# Ranking minibinder variants against endolysin

The target is endolysin: MMQISSNGITRLKREEGERLKAYPDSRGIPTIGVGHTGKVDGKPVVSGMTITAEKSSELLKEDLQWVEDAISSLVRVPLNQNQYDALCSLIFNIGKSAFAGSTVLRQLNLKNYQAAADAFLLWKKAGKDPDILLPRRRRERALFLS

The starting minibinder is: SEEEKKELLRQLRELKEELHKFLGDSEEFRQAKKDFDKLIEVLEGSNEEDIFNVAKSYIKVTKAALEQAKARQ

Folding the sequences together gives this model.
């Protein structure tokens, strides 16, 4: 049974950033910890909210569950740990629905691992910037292929 | 180069049409069409060599899969 590695967690925190005080994301959504937008101890994230680093890690572990479930349900081929960790980072960023319809998943399930890795780069746009995520995609692709 | 991009776009469009003829209006083709269309869009807007390599890789694996499928008919 695969789980994200400690290196995968460290890389994901680096990609997403960790903020212990609530902030609005690029769409104005209240966010805290490592990209967390759900409830914190039963309460919605609101301006002024703060959390500890320990709580931030707890929230991330909870938020990774849906990512790992998506991999388990959608990927039908063997993955090594680096490939798994890279997919976690990608899916956490783009979402399950986008991943389910992606060239990454289709190529992966054909055992075309190189093509799947290359297809990460297609997910480079955010907002009006066509290339803002390209550096992140390049790092994730490199991890997948290592 | 612009010449390399233009050739890659030509190959993608040709392969998309060839795959359409082989698969018809199947669900398999509808999924592949999404891949082609996304890649064509991204390639048209890029000068990055690793994006060109995405196109080359996709063309290679898709051509191989198509030839294998034709051989099994």
């Amino acid at each position: 049974m695969m789980q994200i590695s400690s290196n995968g967690i460290t890389r994901l925190k680096r990609e997403e950033g960790e903020r212990l005080k609530a902030y609005p994301d690029s769409r104005g959504i209240p966010t805290i910890g490592v990209g967390h937008t759900g409830k914190v101890d039963g309460k919605p994230v609101v301006s002024g909210m703060t959390i500890t680093a320990e709580k931030s890690s707890e929230l991330l572990k909870e938020d990774l569950q849906w990512v790992e479930d998506a991999i388990s349900s959608l990927v039908r081929v063997p993955l090594n740990q680096n490939q798994y960790d890279a997919l976690c980072s990608l899916i956490f960023n783009i979402g399950k629905s986008a991943f389910a319809g992606s060239t990454v998943l289709r190529q992966l399930n054909l055992k075309n691992y190189q093509a799947a890795a290359d297809a990460f780069l297609l997910w480079k746009k955010a907002g009006k910037d066509p290339d803002i995520l390209l550096p992140r995609r390049r790092r994730e692709r490199a991890l997948f292929l290592s | 180069s612009e010449e390399e991009k233009k050739e890659l776009l030509r190959q993608l469009r040709e392969l998309k049409e060839e795959l359409h003829k082989f698969l018809g209006d199947s669900e398999e083709f509808r999924q592949a069409k999404k891949d082609f269309d996304k890649l064509i869009e991204v390639l048209e807007g890029s000068n990055e060599e690793d994006i060109f390599n995405v196109a080359k890789s996709y063309i290679k694996v898709t051509k191989a899969a198509l030839e294998q499928a034709k051989a099994r008919q």

All structures and binding outcomes here are computed by a model, with nothing measured in the laboratory.

## Round 1

The binder's E48 forms a salt bridge with target R138, its I51 rests against target L121 and K124, and its Y58 against target T103 and Q107. How do the replacements E48V, I51Y and Y58Q compare with the start, our first reference?

Prediction: The variant is less likely to bind, by the model, and is dropped. It has no reliable placement on the target. Lost charge pairing or altered packing could be responsible.

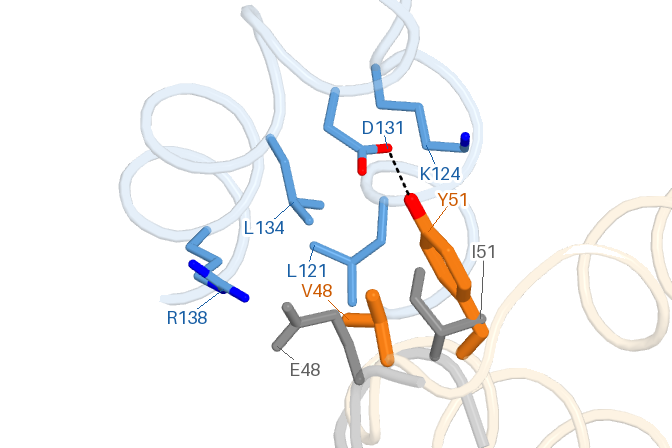
Binder replacements I51Y and E48V, with old side chains gray and new ones orange, near target L121, K124 and R138 in blue. Dashes in these pictures mark polar contacts in a single prediction; the discussion ignores those that don't recur across predictions.

## Round 2

In the binder's second helix, Q31 and K34 graze target R106. D35 lies against target T103 and R106, hydrogen bonding to the former and forming a salt bridge with the latter. What do Q31D, K34A and D35G do?

Prediction: Together they are expected to hurt, so the reference stays. The model cannot place this variant with confidence. Glycine removes the acidic side chain and may loosen the helix, though its share of the loss is unknown.

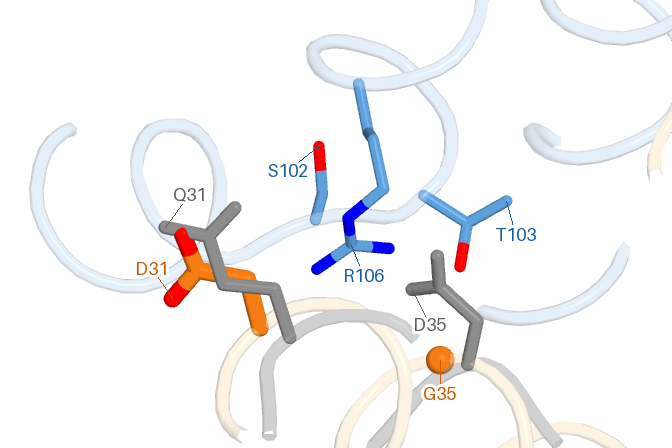
D35G and Q31D beside target S102, T103 and R106.

## Round 3

F22, in the binder's first helix, has no lasting contact with the target. Does F22V matter?

Prediction: The model finds this variant more likely to bind, and it becomes the reference. Valine makes no lasting contact either, so the contacts leave the gain unexplained.

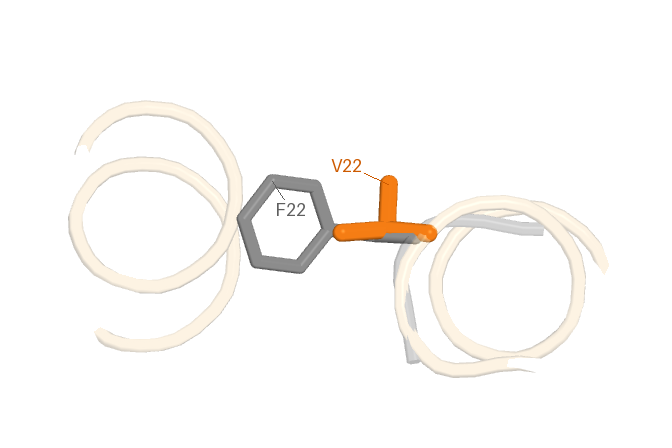
F22V, with no target residue near enough to draw.

## Round 4

Binder K38 leans on target L122. In the third helix, N53 brushes target D118, while T62 has no consistent target partner. What follows from K38E, N53Q and T62A?

Prediction: The set is expected to help greatly, and all three enter the reference. E38 still meets L122 and adds hydrogen bonds to target T103, including its backbone, and a salt bridge with target R106. Q53 and A62 make no stable contact.

Elsewhere, binder D35 gains a hydrogen bond to target Q107, binder K34 settles against R106 despite their like charges, and binder Y58 leaves T103. Removing a positive charge near R106 plausibly helps, but no replacement here is tested alone.

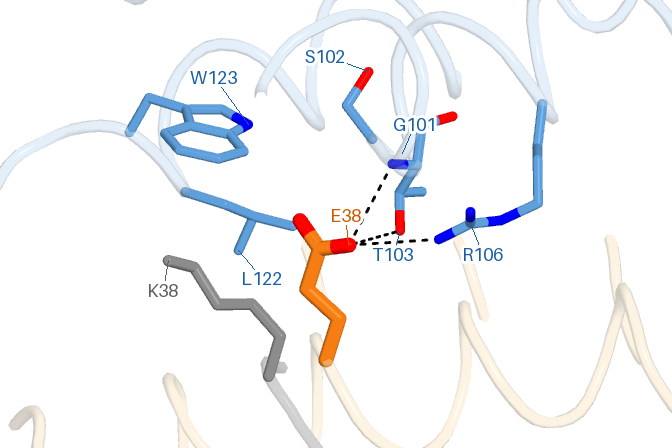
K38E with target T103, R106 and L122.

## Round 5

The binder's loop residue E48 pairs with target R138 and touches target L134, but sits near the similarly negative target D131. How does E48H fare?

Prediction: Binding is about as likely as before, by the model, and the reference keeps E48. Histidine contacts L134 and D131, hydrogen bonding to the latter. Relief from repulsion may offset the lost salt bridge.

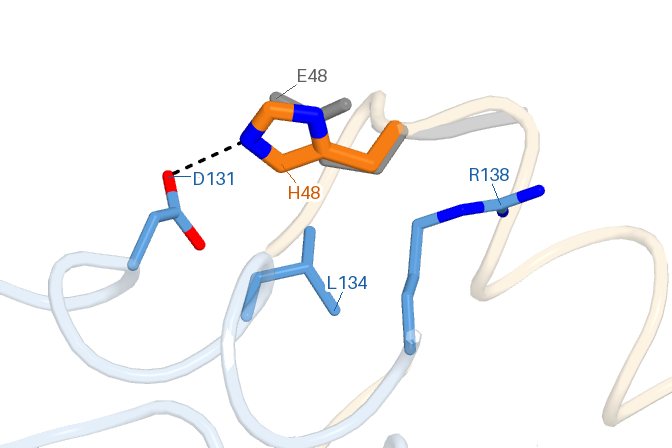
E48H among target D131, L134 and R138.

## Round 6

V61, in the binder's third helix, sits against target N112. What happens with V61G?

Prediction: This replacement is expected to hurt badly and is discarded. Glycine holds no contact, and binder V54 also loses touch with target L122. Valine probably provides both packing and a steadier helix.

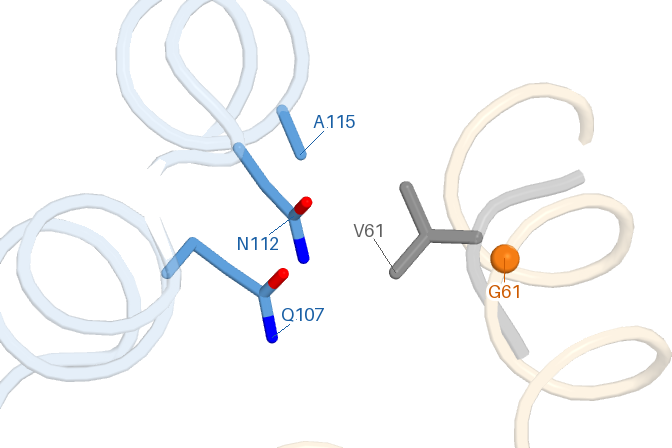
V61G near target Q107, N112 and A115.

## Round 7

L39, in the binder's second helix, only skims target L122. What does the shorter side chain of L39V bring?

Prediction: It is expected to help, and V39 joins the reference. Contact with L122 remains faint, but binder V61 now also reaches target A115. The smaller residue may let the helices sit differently on the target.

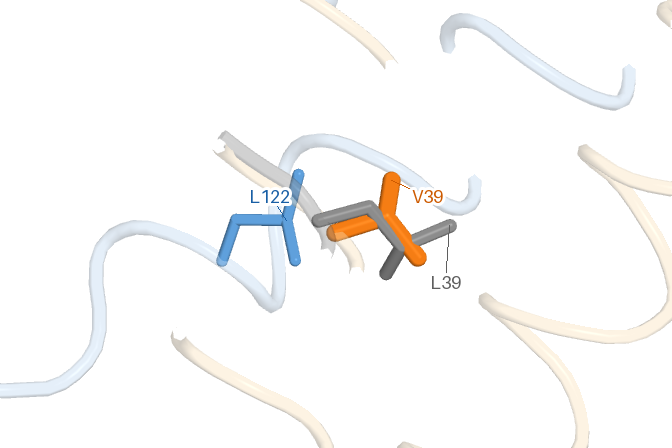
L39V next to target L122.

## Round 8

Binder D35 lies against target T103 and R106, with hydrogen bonds to target T103 and Q107 and a salt bridge to R106. What is the effect of D35Q?

Prediction: By the model, binding becomes far less likely, so D35 stays. Glutamine keeps the packing and the Q107 bond but loses the T103 bond and the salt bridge. Binder K34 and E38 also lose their interactions with R106, suggesting that the short, charged aspartate organizes this patch.

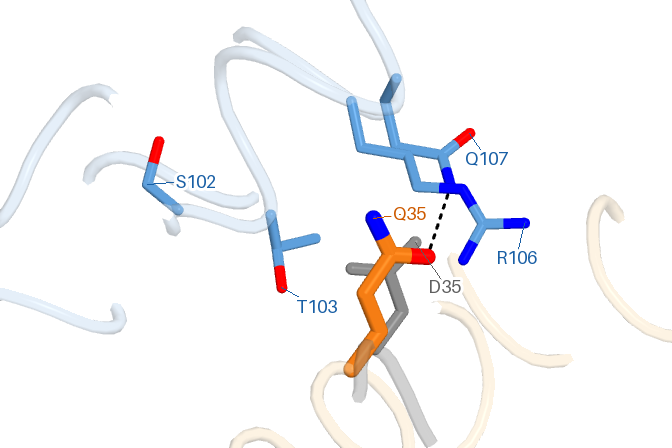
D35Q facing target T103, R106 and Q107.

## Round 9

Binder E38 hydrogen bonds to target T103, pairs with target R106 and touches target L122. How does the nonpolar replacement E38M compare?

Prediction: It is expected to make little difference, and the reference is unchanged. Methionine gives up the polar links and nestles against target L122 and W123, while binder V39 closes on L122. Binder D35 loses its bond to target Q107, and binder E48 parts from target D131 and L134. Hydrophobic packing seems able to compensate for the lost contacts.

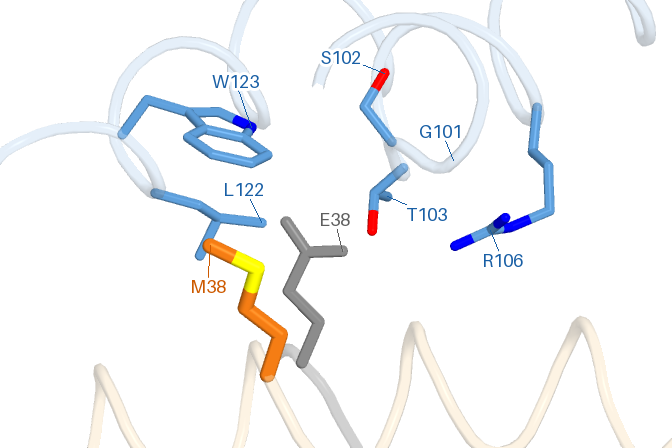
E38M with target T103, R106, L122 and W123.

## Round 10

Binder E48 still pairs with target R138, touches target L134 and lies near target D131. What if E48S puts a small, neutral residue there?

Prediction: The model rates the variant about equally likely to bind, and it is not adopted. Serine merely grazes L134. As with histidine, losing an attraction and a repulsion together may balance out.

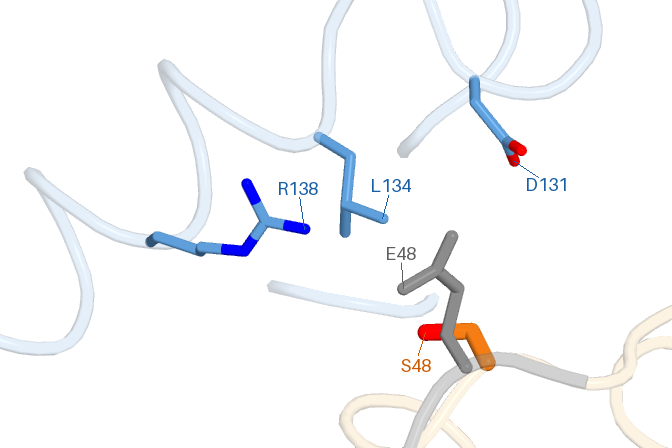
E48S beside target D131, L134 and R138.

## Round 11

Binder K34 rests on target R106, V39 brushes target L122, and V54 fits against target D118, L121 and L122. What comes of K34R, V39I and V54K?

Prediction: This combination is expected to hurt severely and is set aside. No dependable arrangement of the complex emerges. A charged lysine against the target's leucines is a likely cause, although the other replacements may contribute.

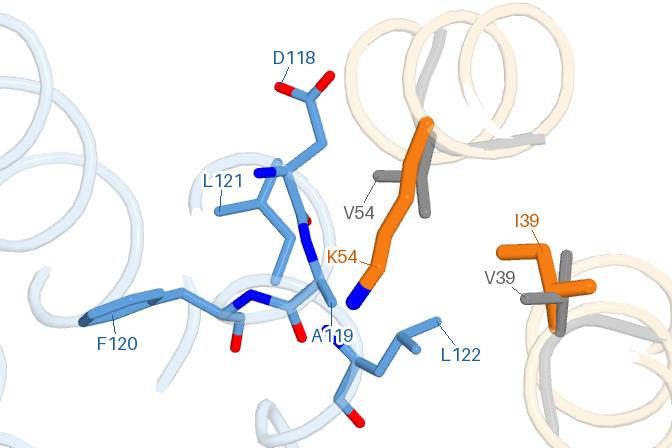
V54K and V39I, overlaid on the reference's pose, near target D118, L121 and L122.

## Round 12

Binder V54 contacts target D118, L121 and L122. What about V54Q alone, which is polar but uncharged?

Prediction: The variant is far less likely to bind, by the model, and valine stays. Its position on the target is uncertain. Glutamine is probably too long and polar for a spot that suits a compact hydrophobic side chain.

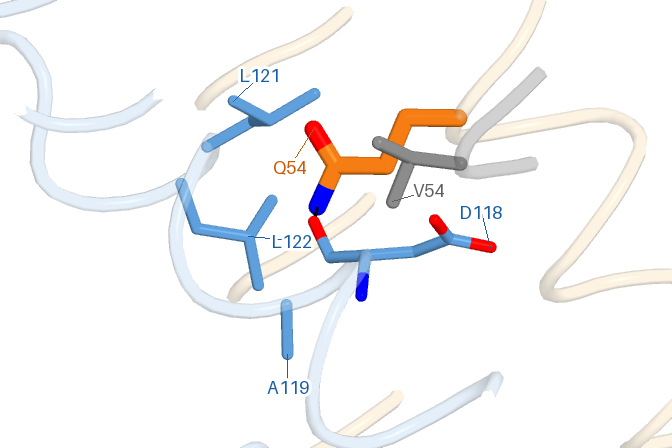
V54Q with target D118, L121 and L122.

## Round 13

I51, in the binder's third helix, lies against target L121 and K124. Does the aromatic ring of I51F change the outlook?

Prediction: It is expected to hurt a great deal, so the reference retains I51. Phenylalanine keeps those partners and adds target L134. However, binder K34 stops resting on target R106, and binder E38 loses its salt bridge to R106 and its bond to the backbone of target T103. The bulky ring may shift the whole binder, so an added contact need not mean a better fit.

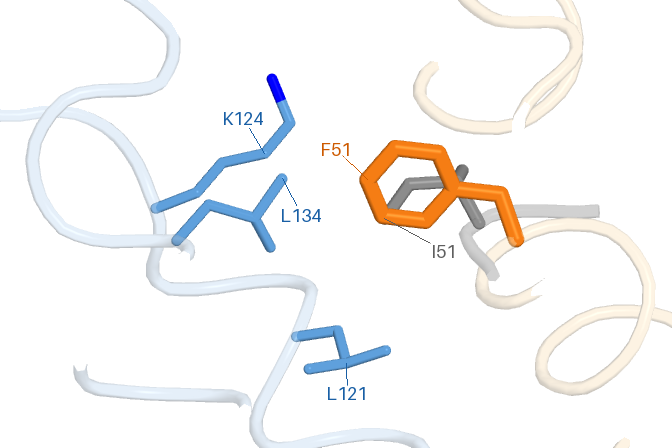
I51F among target L121, K124 and L134.

## Round 14

Binder S57, also in the third helix, touches target D118 and hydrogen bonds to it. How does S57N do?

Prediction: Binding is less likely, by the model, and serine is kept. Asparagine preserves the hydrogen bond, but binder V54, Y58 and V61 lose their packing with target L122, Q107 and N112, respectively. The larger side chain may prop the helix away from the target.

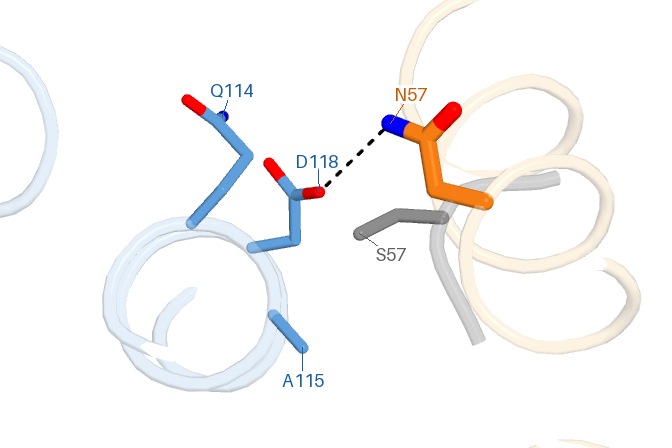
S57N near target Q114, A115 and D118.

## Round 15

Alongside target L121 and L122, binder V54 touches the acidic target D118. What does the positive charge of V54R do?

Prediction: Arginine is expected to hurt sharply, leaving the reference as it is. The model finds no convincing way to seat the variant. As with lysine and glutamine, a long, polar side chain appears ill suited beside the leucines, whatever attraction D118 offers.

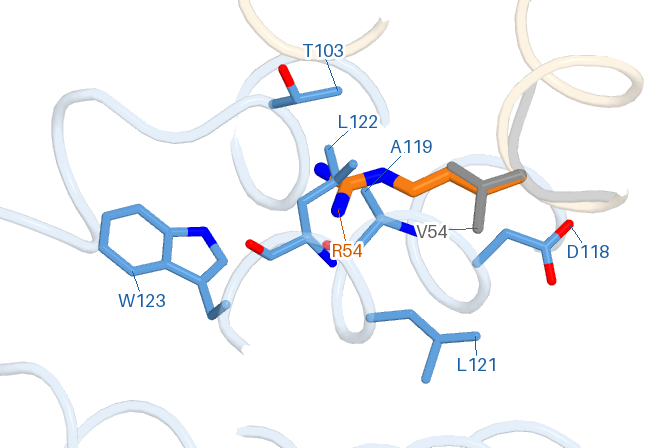
V54R, overlaid on the reference's pose, with target D118, L121 and L122.

## Round 16

Binder E38 engages target T103, R106 and L122. Binder Q53 now lightly touches target D118, to which binder S57 hydrogen bonds. How do the aromatic replacements E38F, Q53Y and S57W fare?

Prediction: The model makes binding far less likely, and none is carried forward. The complex is too uncertain to read contacts from. Given the result with asparagine, crowding by tryptophan at position 57 is plausible but unproven.

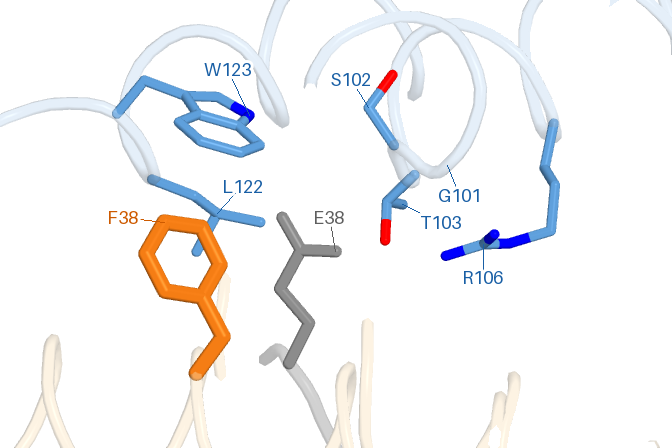
E38F beside target T103, R106, L122 and W123.

## Round 17

Binder V39 skims target L122, binder V42 sits against it, and binder S57 bonds to target D118. What results from V39I, V42L and S57H?

Prediction: Together they are expected to hurt greatly, and the reference holds. I39 still skims L122, L42 adds target K124, and H57 hydrogen bonds to target Q114 and D118. Binder K34 trades its packing against target R106 for a bond to the backbone of target G101, while binder E38 loses its links to R106 and the backbone of target T103. The combined bulk may displace the second helix.

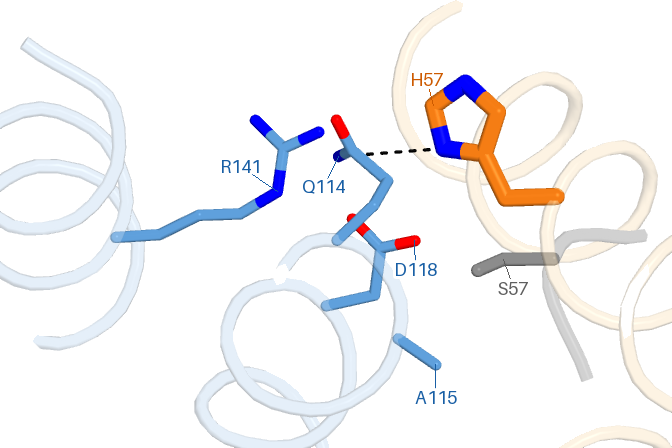
S57H with target Q114, A115 and D118.

## Round 18

E7, in the binder's first helix, has no regular target contact. Binder E48 sits by target D131, L134 and R138, and binder V61 meets target N112 and A115. Where do E7K, E48S and V61G lead?

Prediction: This variant is less likely to bind, by the model, and is not kept. K7 and G61 make no lasting contact, and S48 only brushes L134. Glycine is the likeliest cause, since V61G alone is expected to hurt in round 6 and E48S alone is neutral in round 10.

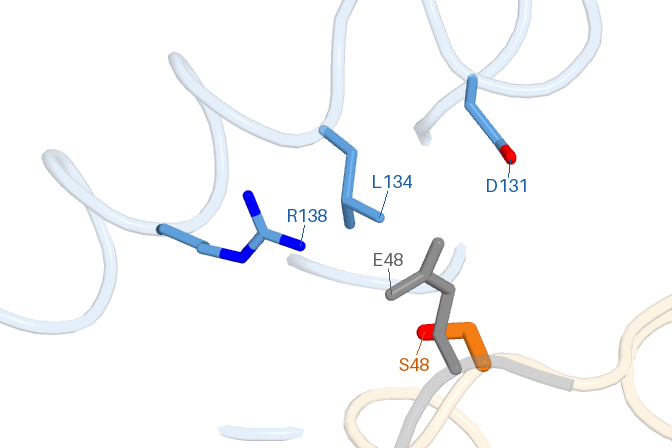
E48S near target D131, L134 and R138.

## What the predictions favor

The best-ranked design is the reference from round 7, carrying F22V, K38E, L39V, N53Q and T62A. By the model, it is far more likely to bind than the start, and its interface is predicted with confidence.

Its sequence is: SEEEKKELLRQLRELKEELHKVLGDSEEFRQAKKDFDEVIEVLEGSNEEDIFQVAKSYIKVAKAALEQAKARQ

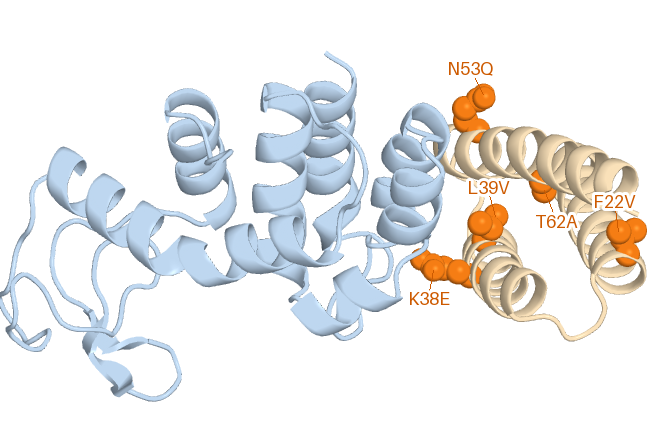
The whole final complex, with the target pale blue, the binder pale orange and side chains that differ from the start as orange spheres.

Against target L121 and L122, the predictions favor compact hydrophobic side chains, notably binder I51 and V54, with V42 alongside. They also favor a small hydrogen bonding residue at binder position 57, facing target D118, and valine over glycine at 61, facing target N112 and A115.

Around target T103, R106 and Q107, they favor aspartate at binder position 35. Binder position 38 accepts glutamate or methionine, and 48 tolerates losing its salt bridge. Valine is preferred at binder positions 22 and 39 despite little or no target contact.

The predictions argue against long polar or charged residues at binder position 54, added bulk at 51 or 57, loss of the negative charge at 35, and glycine in place of a helix residue that packs against the target.